Nanobody mutations against a Legionella sensory box histidine kinase/response regulator

Target sequence (possibly a single domain of the protein): MTAKLRILIVEDNAIAAKVLRNHCLKAGFAVDHATGAKAALKFLLQKHYRLILMDLGLADGDGRTLTQWIRGEKNLNQSTAIIVISAHMDETLKHACLAAGANEVLVKPVSRIILDKLLRDSQ

Starting nanobody, numbered sequentially along the chain: QVQLVESGGGLVQPRGSLRLSCAASGFTVDDALVSWYRQAPGKEREMVSTILPDSDDANYSDSVKGRFTISRDNAKNTVYLHMNSLKPEDTAVYYCNAYSLRGLPWGQGTQVTVSS

Co-folded model of the target and the binder:
């Protein structure tokens, strides 16, 4: 099958989302961008994603709660890799994100080297 | 704080109909993704139907498509599952849950039994 693997970016900041999207596109992925939790839910119910890049602070929700929802009941993305990216991170918040079901937690700004490795590992 | 209460389950004959209710408190169903799940004895819980926030968009599992309809009544802050053409295979405990700004509540479940 020649269909591209898809990445979902959940991010309300347009500049941050554009940078992530462009990087994912260059790595050969198809990309959907959700500006918040409600938009993300619509995508997640319709499509399977190889990777979800999840911002925690969403105007209409919390990325940890969305992560818990994805992991909760059987769905198209129950096992999809989730990488949380947050402007602020301490050990308590990192532990909470991993407990909610995130695979990894990264602090903004995410370096190109780290993002490139993440994308290679997702192919 | 946030709560869902299911009702409307019962014993029904094959090809009969039943309406389940999922009444919400502590949040508004229009702002939430609300789903119905069911679990038959000895089986994993499975999604039955989902209604998306801020819309009438709904999804259905293949096993219930064409027979079940999910709907929302914002005035009563309640989500319904209208079940038609019921089969013995639909026998299960039916649960509603929600993804909301205030949390991820589950109801306690309501039993639906379709006589064989």
């Amino acid at each position: 099958m020649t269909a591209k693997l898809r990445i979902l970016i959940v991010e309300d900041n347009a500049i941050a989302a554009k940078v992530l999207r462009n990087h994912c596109l260059k790595a050969g992925f198809a990309v959907d961008h959700a500006t918040g939790a409600k938009a993300a839910l619509k995508f997640l119910l319709q499509k399977h994603y190889r990777l979800i890049l999840m911002d925690l602070g969403l105007a209409d929700g919390d990325g940890r709660t969305l992560t818990q929802w994805i992991r909760g009941e059987k769905n198209l993305n129950q096992s999809t890799a989730i990488i949380v990216i947050s402007a602020h991170m301490d050990e308590t918040l990192k532990h909470a994100c991993l407990a909610a079901g995130a695979n990894e937690v990264l602090v903004k700004p995410v370096s190109r080297i780290i993002l490139d490795k993440l994308l290679r590992d997702s192919q | 704080q946030v709560q869902l209460v299911e009702s409307g389950g019962g014993l029904v004959q094959p090809r009969g109909s039943l309406r389940l209710s999922c009444a919400a408190s502590g949040f508004t169903v229009d702002d939430a993704l609300v789903s119905w799940y069911r679990q038959a004895p000895g089986k994993e819980r499975e999604m039955v139907s989902t209604i998306l926030p801020d819309s009438d968009d709904a999804n259905y599992s293949d096993s219930v498509k064409g027979r079940f309809t999910i709907s929302r009544d914002n005035a009563k802050n309640t989500v319904y599952l209208h079940m038609n053409s019921l089969k013995p295979e639909d026998t299960a405990v039916y649960y509603c849950n929600a993804y909301s700004l205030r949390g991820l509540p589950w109801g306690q479940g309501t039993q639906v039994t379709v006589s064989s």

All structures and binding effects described here were computed, and however plausible, they remain unmeasured predictions.

1. L33F/L52R/Y99K underperformed the starting sequence in silico. In that parent, L33 lay against target L41 and W69, L52 against target K42 and L45, and Y99 among target A37, L41, T65, L66 and W69. The mutant could not be placed reliably, perhaps because it brought positive charges to a largely nonpolar surface flanked by lysines.

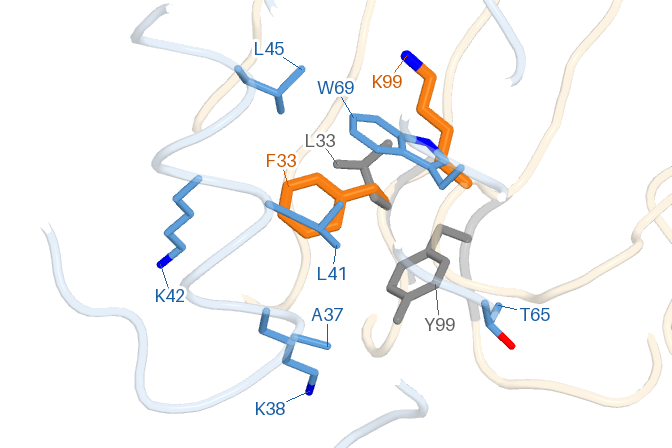
Y99K and L33F overlaid on the parent's pose, with old side chains in gray, new ones in orange and target residues, including L41, T65 and W69, in blue. These views use one predicted model apiece and draw its polar contacts as dashes; the text follows the consensus of the predictions, so the two can differ.

2. L52Y/N59V also underperformed in silico. These CDR2 positions both faced target L45, which L52 rested on and N59 only grazed. The mutant's binding mode was uncertain. Tyrosine may have been too bulky for the leucine's site, though the valine could also have contributed.

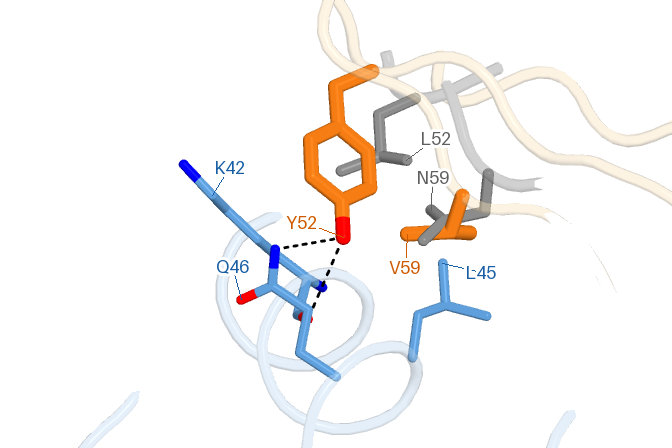
L52Y and N59V beside target K42, L45 and Q46.

3. The parent sequence outperformed D54G/Y99T/L101K in silico. Glycine removed the carboxylate that had formed a salt bridge with target K38, and threonine replaced the broad ring of Y99. Although lysine at 101 might have complemented target D60, which L101 had touched, no dependable complex emerged.

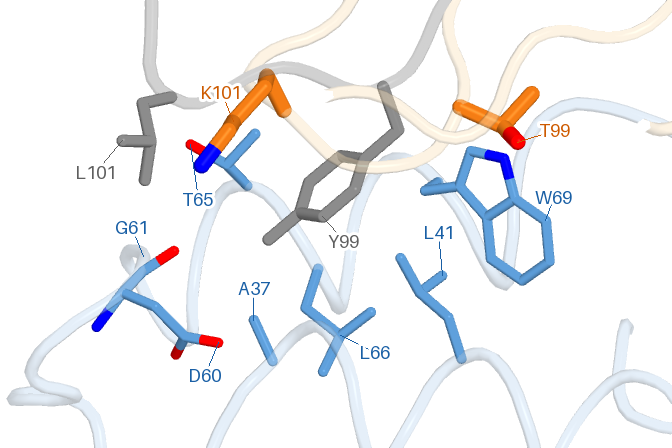
Y99T and L101K superimposed on the parent's pose near target L41, D60, T65 and W69.

4. L52W/Y99E/L104H underperformed the parent sequence in silico. In CDR3, L104 had covered target T65, Q68 and W69, next to Y99. Both positions became more polar while 52 grew much larger, and the pose was unresolved. Burying a glutamate among the tyrosine's mostly nonpolar neighbors would plausibly have been costly.

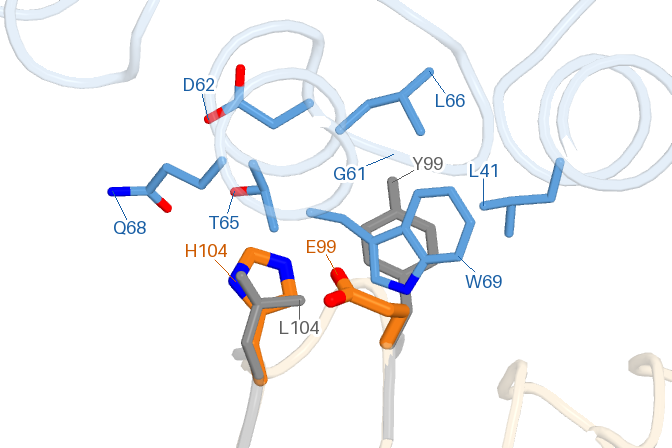
Y99E and L104H laid over the parent's pose by target T65, L66, Q68 and W69.

5. For L52R/D54E/Y99I, the outcome in silico was again underperformance, with no trustworthy pose. Glutamate preserved the charge facing target K38 and isoleucine kept position 99 hydrophobic, but both changed shape. Arginine at 52 may also have been repelled by target K42.

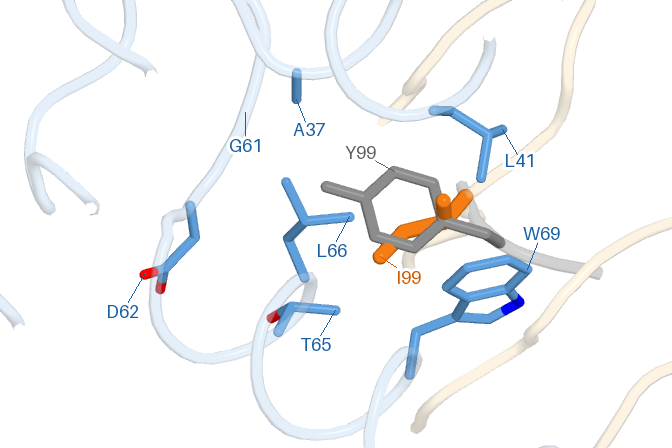
Y99I among target A37, L41, T65, L66 and W69.

6. D54W/Y99V/L104D underperformed in silico, leaving the starting sequence as parent. It gave up a carboxylate paired with target K38, shrank residue 99 and put a charge where leucine had met target W69. Any of these could explain why the model found no convincing fit.

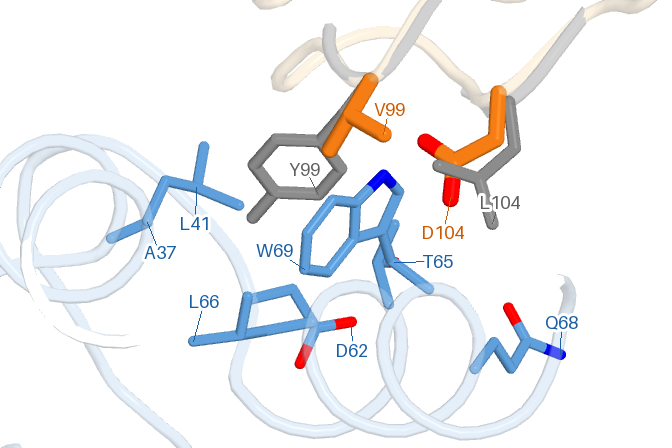
Y99V and L104D overlaid on the parent's pose near target L41, T65, Q68 and W69.

7. S100T/L101E/R102S outperformed the parent sequence by a wide margin in silico and replaced it. S100 and R102 had made no stable target contact. Afterward, T100 just brushed target T65, S102 remained unengaged, and E101 lay against target D60 as the leucine had. These contacts did not explain the gain. A more negative CDR3 may have suited the nearby target lysines, or the loop may have adopted a better shape.

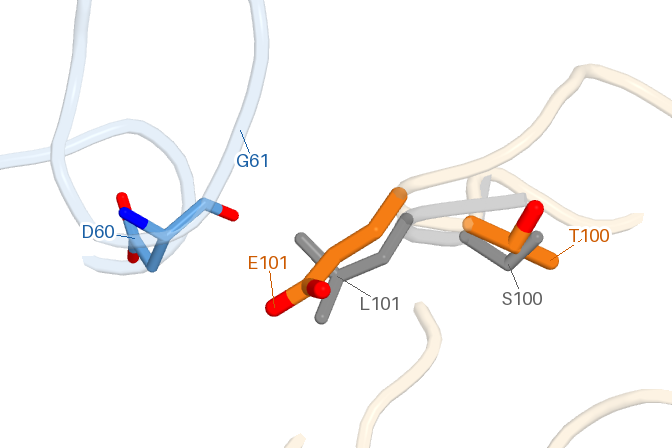
L101E and S100T near target D60 and G61.

8. L33Y/N59L/Y99F underperformed the new parent sequence in silico. F99 kept the tyrosine's partners, and L59 and framework M47 settled against target L45. In CDR1, Y33 left target W69, hydrogen-bonded to the backbone of target K38 and K42, and leaned on target K38, L41 and L45. However, the binder lost its D31 and D57 salt bridges, to target K38 and K42 respectively, and L52 came off target L45. The new contacts apparently did not repay those lost.

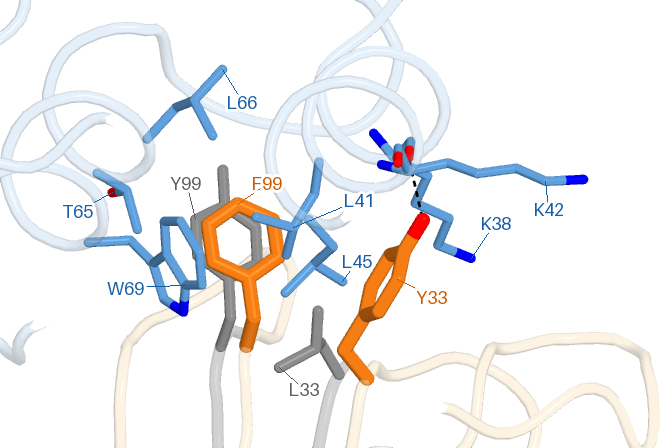
Y99F and L33Y against target K38, L41, K42, L45 and W69.

9. In silico, D31G/D54M/E101M underperformed the parent sequence severely. D31 and D54 had both formed salt bridges with target K38, while E101 had adjoined target D60. With all these acids neutralized, no reliable pose was found, consistent with a need for negative charge near that lysine.

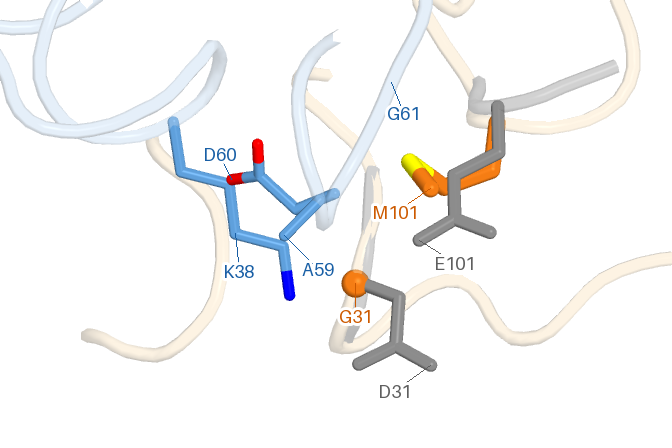
E101M and D31G superimposed on the parent's pose beside target K38 and D60.

10. T100D/G103S/L104V underperformed by a large margin in silico, and its placement was uncertain. T100 had only skimmed target T65 and G103 had no lasting contact, whereas L104 had rested on target T65, Q68 and W69. Valine's shorter reach was a plausible cause, although the other mutations could have reshaped CDR3.

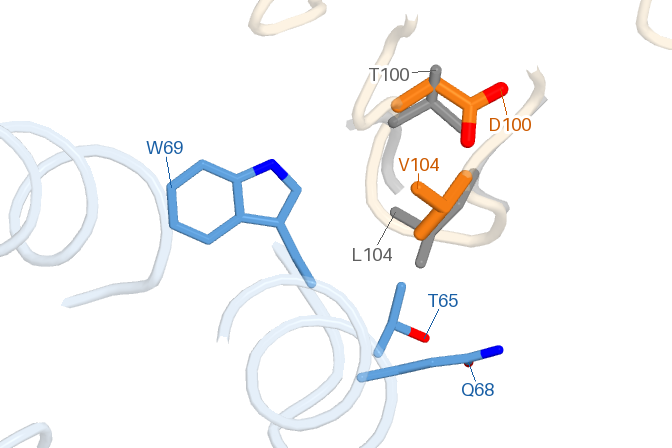
L104V and T100D by target T65, Q68 and W69.

11. The parent sequence far outperformed D30R/S102N/L104V in silico. Neither D30 nor S102 had steadily touched the target, yet the mutant lacked a credible pose. Suspicion again fell on shortening L104 beside target W69, though reversing a CDR1 charge offered another explanation.

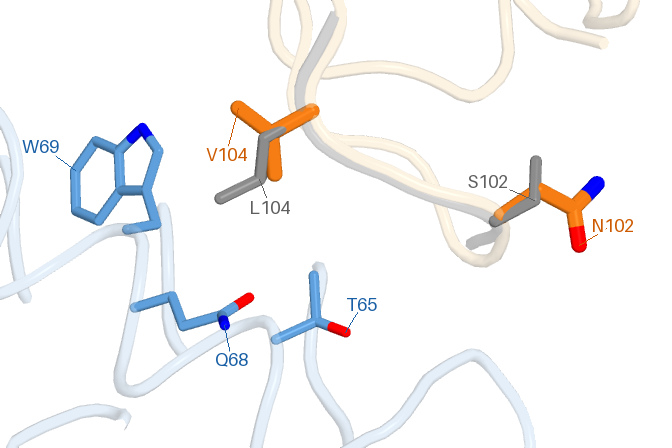
L104V and S102N laid over the parent's pose near target T65, Q68 and W69.

12. D57E/E101R/L104I outperformed the parent sequence in silico and was carried forward. The longer E57 kept the salt bridge to target K42 and added a hydrogen bond to target Q46, while framework E44 gained a salt bridge to target K74. I104 retained the leucine's partners, suggesting that branching was tolerated at this size. R101 stayed against target D60 but brought like charge close to target K38, so the gain may have come despite it.

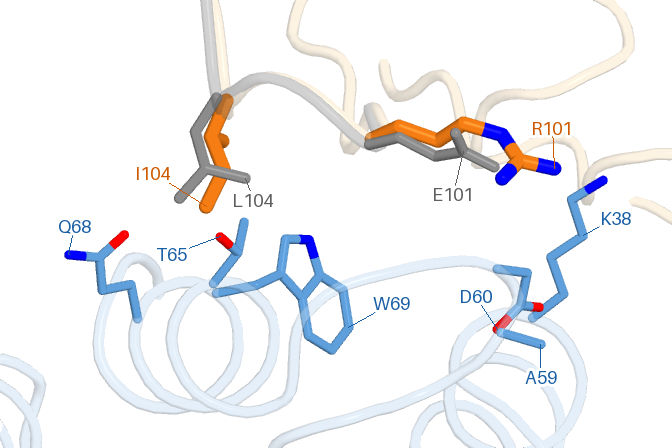
L104I and E101R with target K38, D60, T65, Q68 and W69.

13. D31S/L33F/E57Y heavily underperformed this parent sequence in silico. It removed the acids paired with target K38 and K42 and enlarged the leucine resting on target L41. No well-defined complex resulted, which could reflect lost charge pairing, crowding or both.

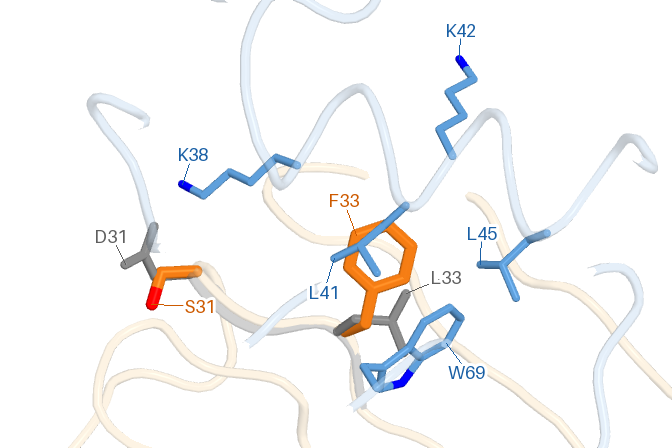
L33F and D31S overlaid on the parent's pose by target K38, L41 and K42.

14. With L33I/L52I/Y99M, the underperformance in silico was again large. I33 kept target L41 and added K38, while I52 kept target K42 but exchanged L45 for K38. M99 held target T65, L66 and W69 but no longer reached A37 or L41. The binder's T50 and N59 met target L45 and its E57 packed against target K42, but its E44 lost the salt bridge to target K74. Hydrophobicity alone seemed insufficient without the original shapes.

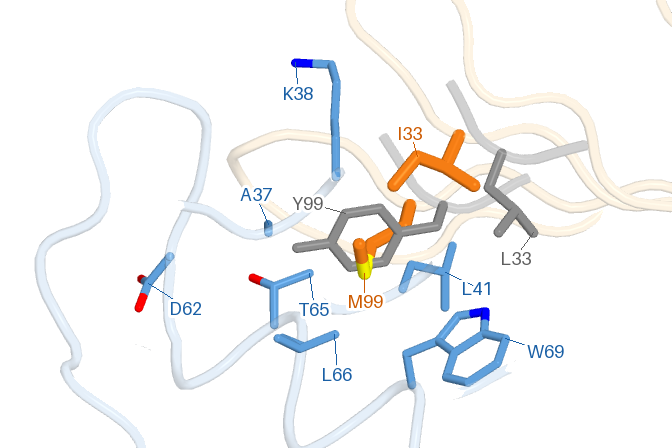
Y99M and L33I among target A37, K38, L41, T65 and W69.

15. Y99F/T100V/I104E greatly underperformed in silico and could not be positioned with confidence. Position 99 lost its hydroxyl, as did position 100 at the edge of target T65. Since F99 had preserved its contacts in mutant 8, the likelier culprit was the charge replacing isoleucine against target T65, Q68 and W69.

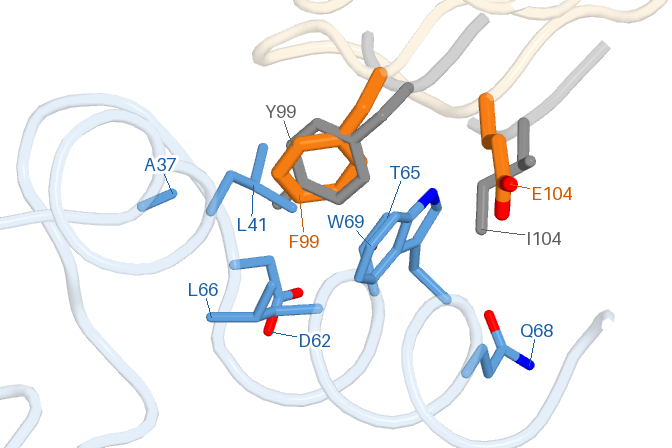
Y99F and I104E near target L41, T65, Q68 and W69.

16. R101Y/G103S outperformed the parent sequence in silico and succeeded it. Where R101 had touched target D60 and approached the like-charged K38, Y101 lay across target A37, K38 and L41 and formed a backbone-to-backbone hydrogen bond with target D62. S103, like the glycine, only grazed target T65. The binder gave up L52's contact with target K42, E57's salt bridge to that lysine and Y99's contact with target A37. Aromatic packing and relief of repulsion probably outweighed these losses, though the tyrosine was not tested alone.

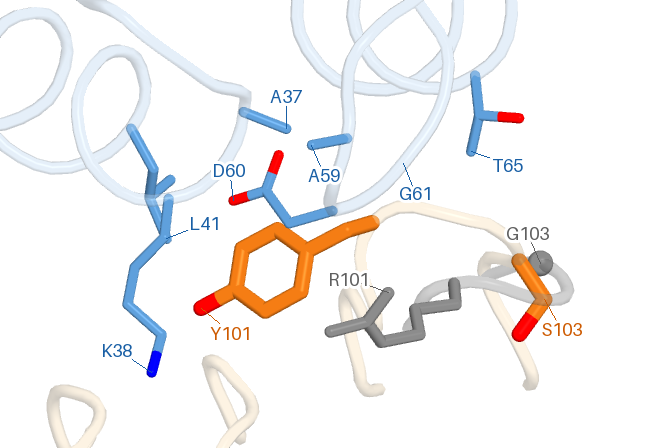
R101Y and G103S beside target A37, K38, L41, D60 and T65.

17. The updated parent sequence outperformed Y101P/I104V by far in silico. Proline, which has neither an aromatic ring nor a backbone NH, lost the tyrosine's packing and hydrogen bond and only brushed target D60, G61, D62 and T65. V104 kept target Q68 and W69 but fell short of T65. The contacts surrendered in mutant 16 returned, apparently without compensating.

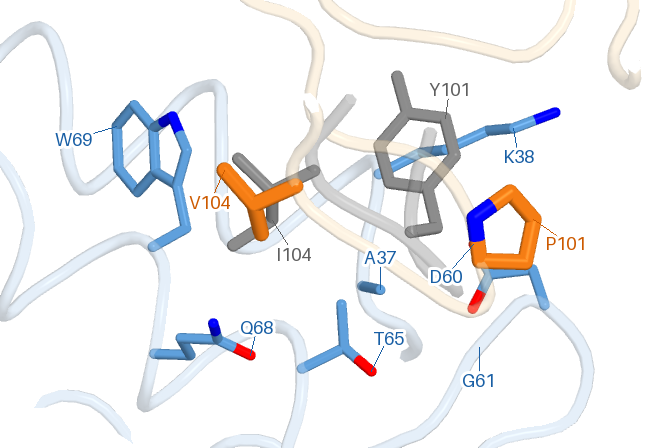
Y101P and I104V with target A37, K38, D60, T65, Q68 and W69.

18. L52W/Y99H/Y101E underperformed sharply in silico, without a reliable pose. It enlarged the leucine on target L45 and replaced both tyrosines contacting target L41 with more polar residues. Glutamate at 101 had been part of the gain in mutant 7, so here the problem may have been losing the tyrosine or either accompanying mutation.

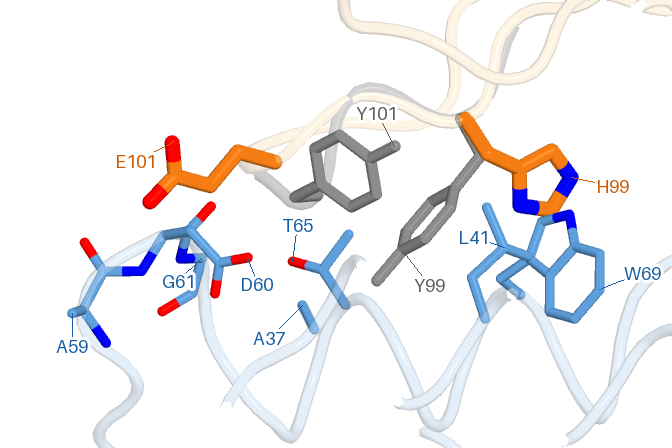
Y99H and Y101E superimposed on the parent's pose near target A37, L41, T65 and W69.

Mutant 16 was the best design overall, far outperforming the start in silico with a confidently modelled interface. It carried D57E/S100T/L101Y/R102S/G103S/L104I, giving this sequence: QVQLVESGGGLVQPRGSLRLSCAASGFTVDDALVSWYRQAPGKEREMVSTILPDSDEANYSDSVKGRFTISRDNAKNTVYLHMNSLKPEDTAVYYCNAYTYSSIPWGQGTQVTVSS

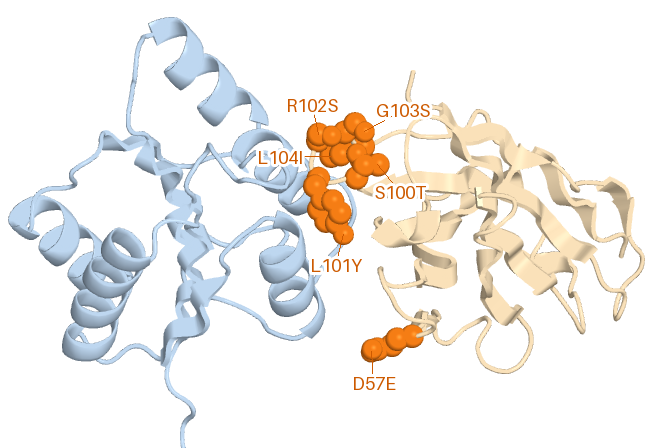
The whole final complex, with the target in pale blue, the binder in pale orange and side chains that differ from the start as orange spheres.

The predictions favored a binder that covered the target's helical face around L41, L45, T65 and W69 with closely fitting nonpolar side chains. CDR3 carried much of this: Y99 on target L41, T65, L66 and W69, Y101 on target A37, K38 and L41, and isoleucine or leucine at 104 on target T65, Q68 and W69. The binder's L33, L52 and P53 completed the patch. At its edges, the predictions favored complementary charges, with D54 facing target K38 and framework R45 facing target E73, against which the binder's Y37 and W106 also packed.

The predictions argued against replacing the binder's L33, L52 or Y99, removing its acids at 31 and 54, or putting valine or a polar residue at 104. Every such mutant underperformed, though always with other mutations present, so no single substitution was shown to be responsible. The computed gains came from keeping that core while varying position 57 and positions 100 to 104, with a full-sized aliphatic side chain retained at 104.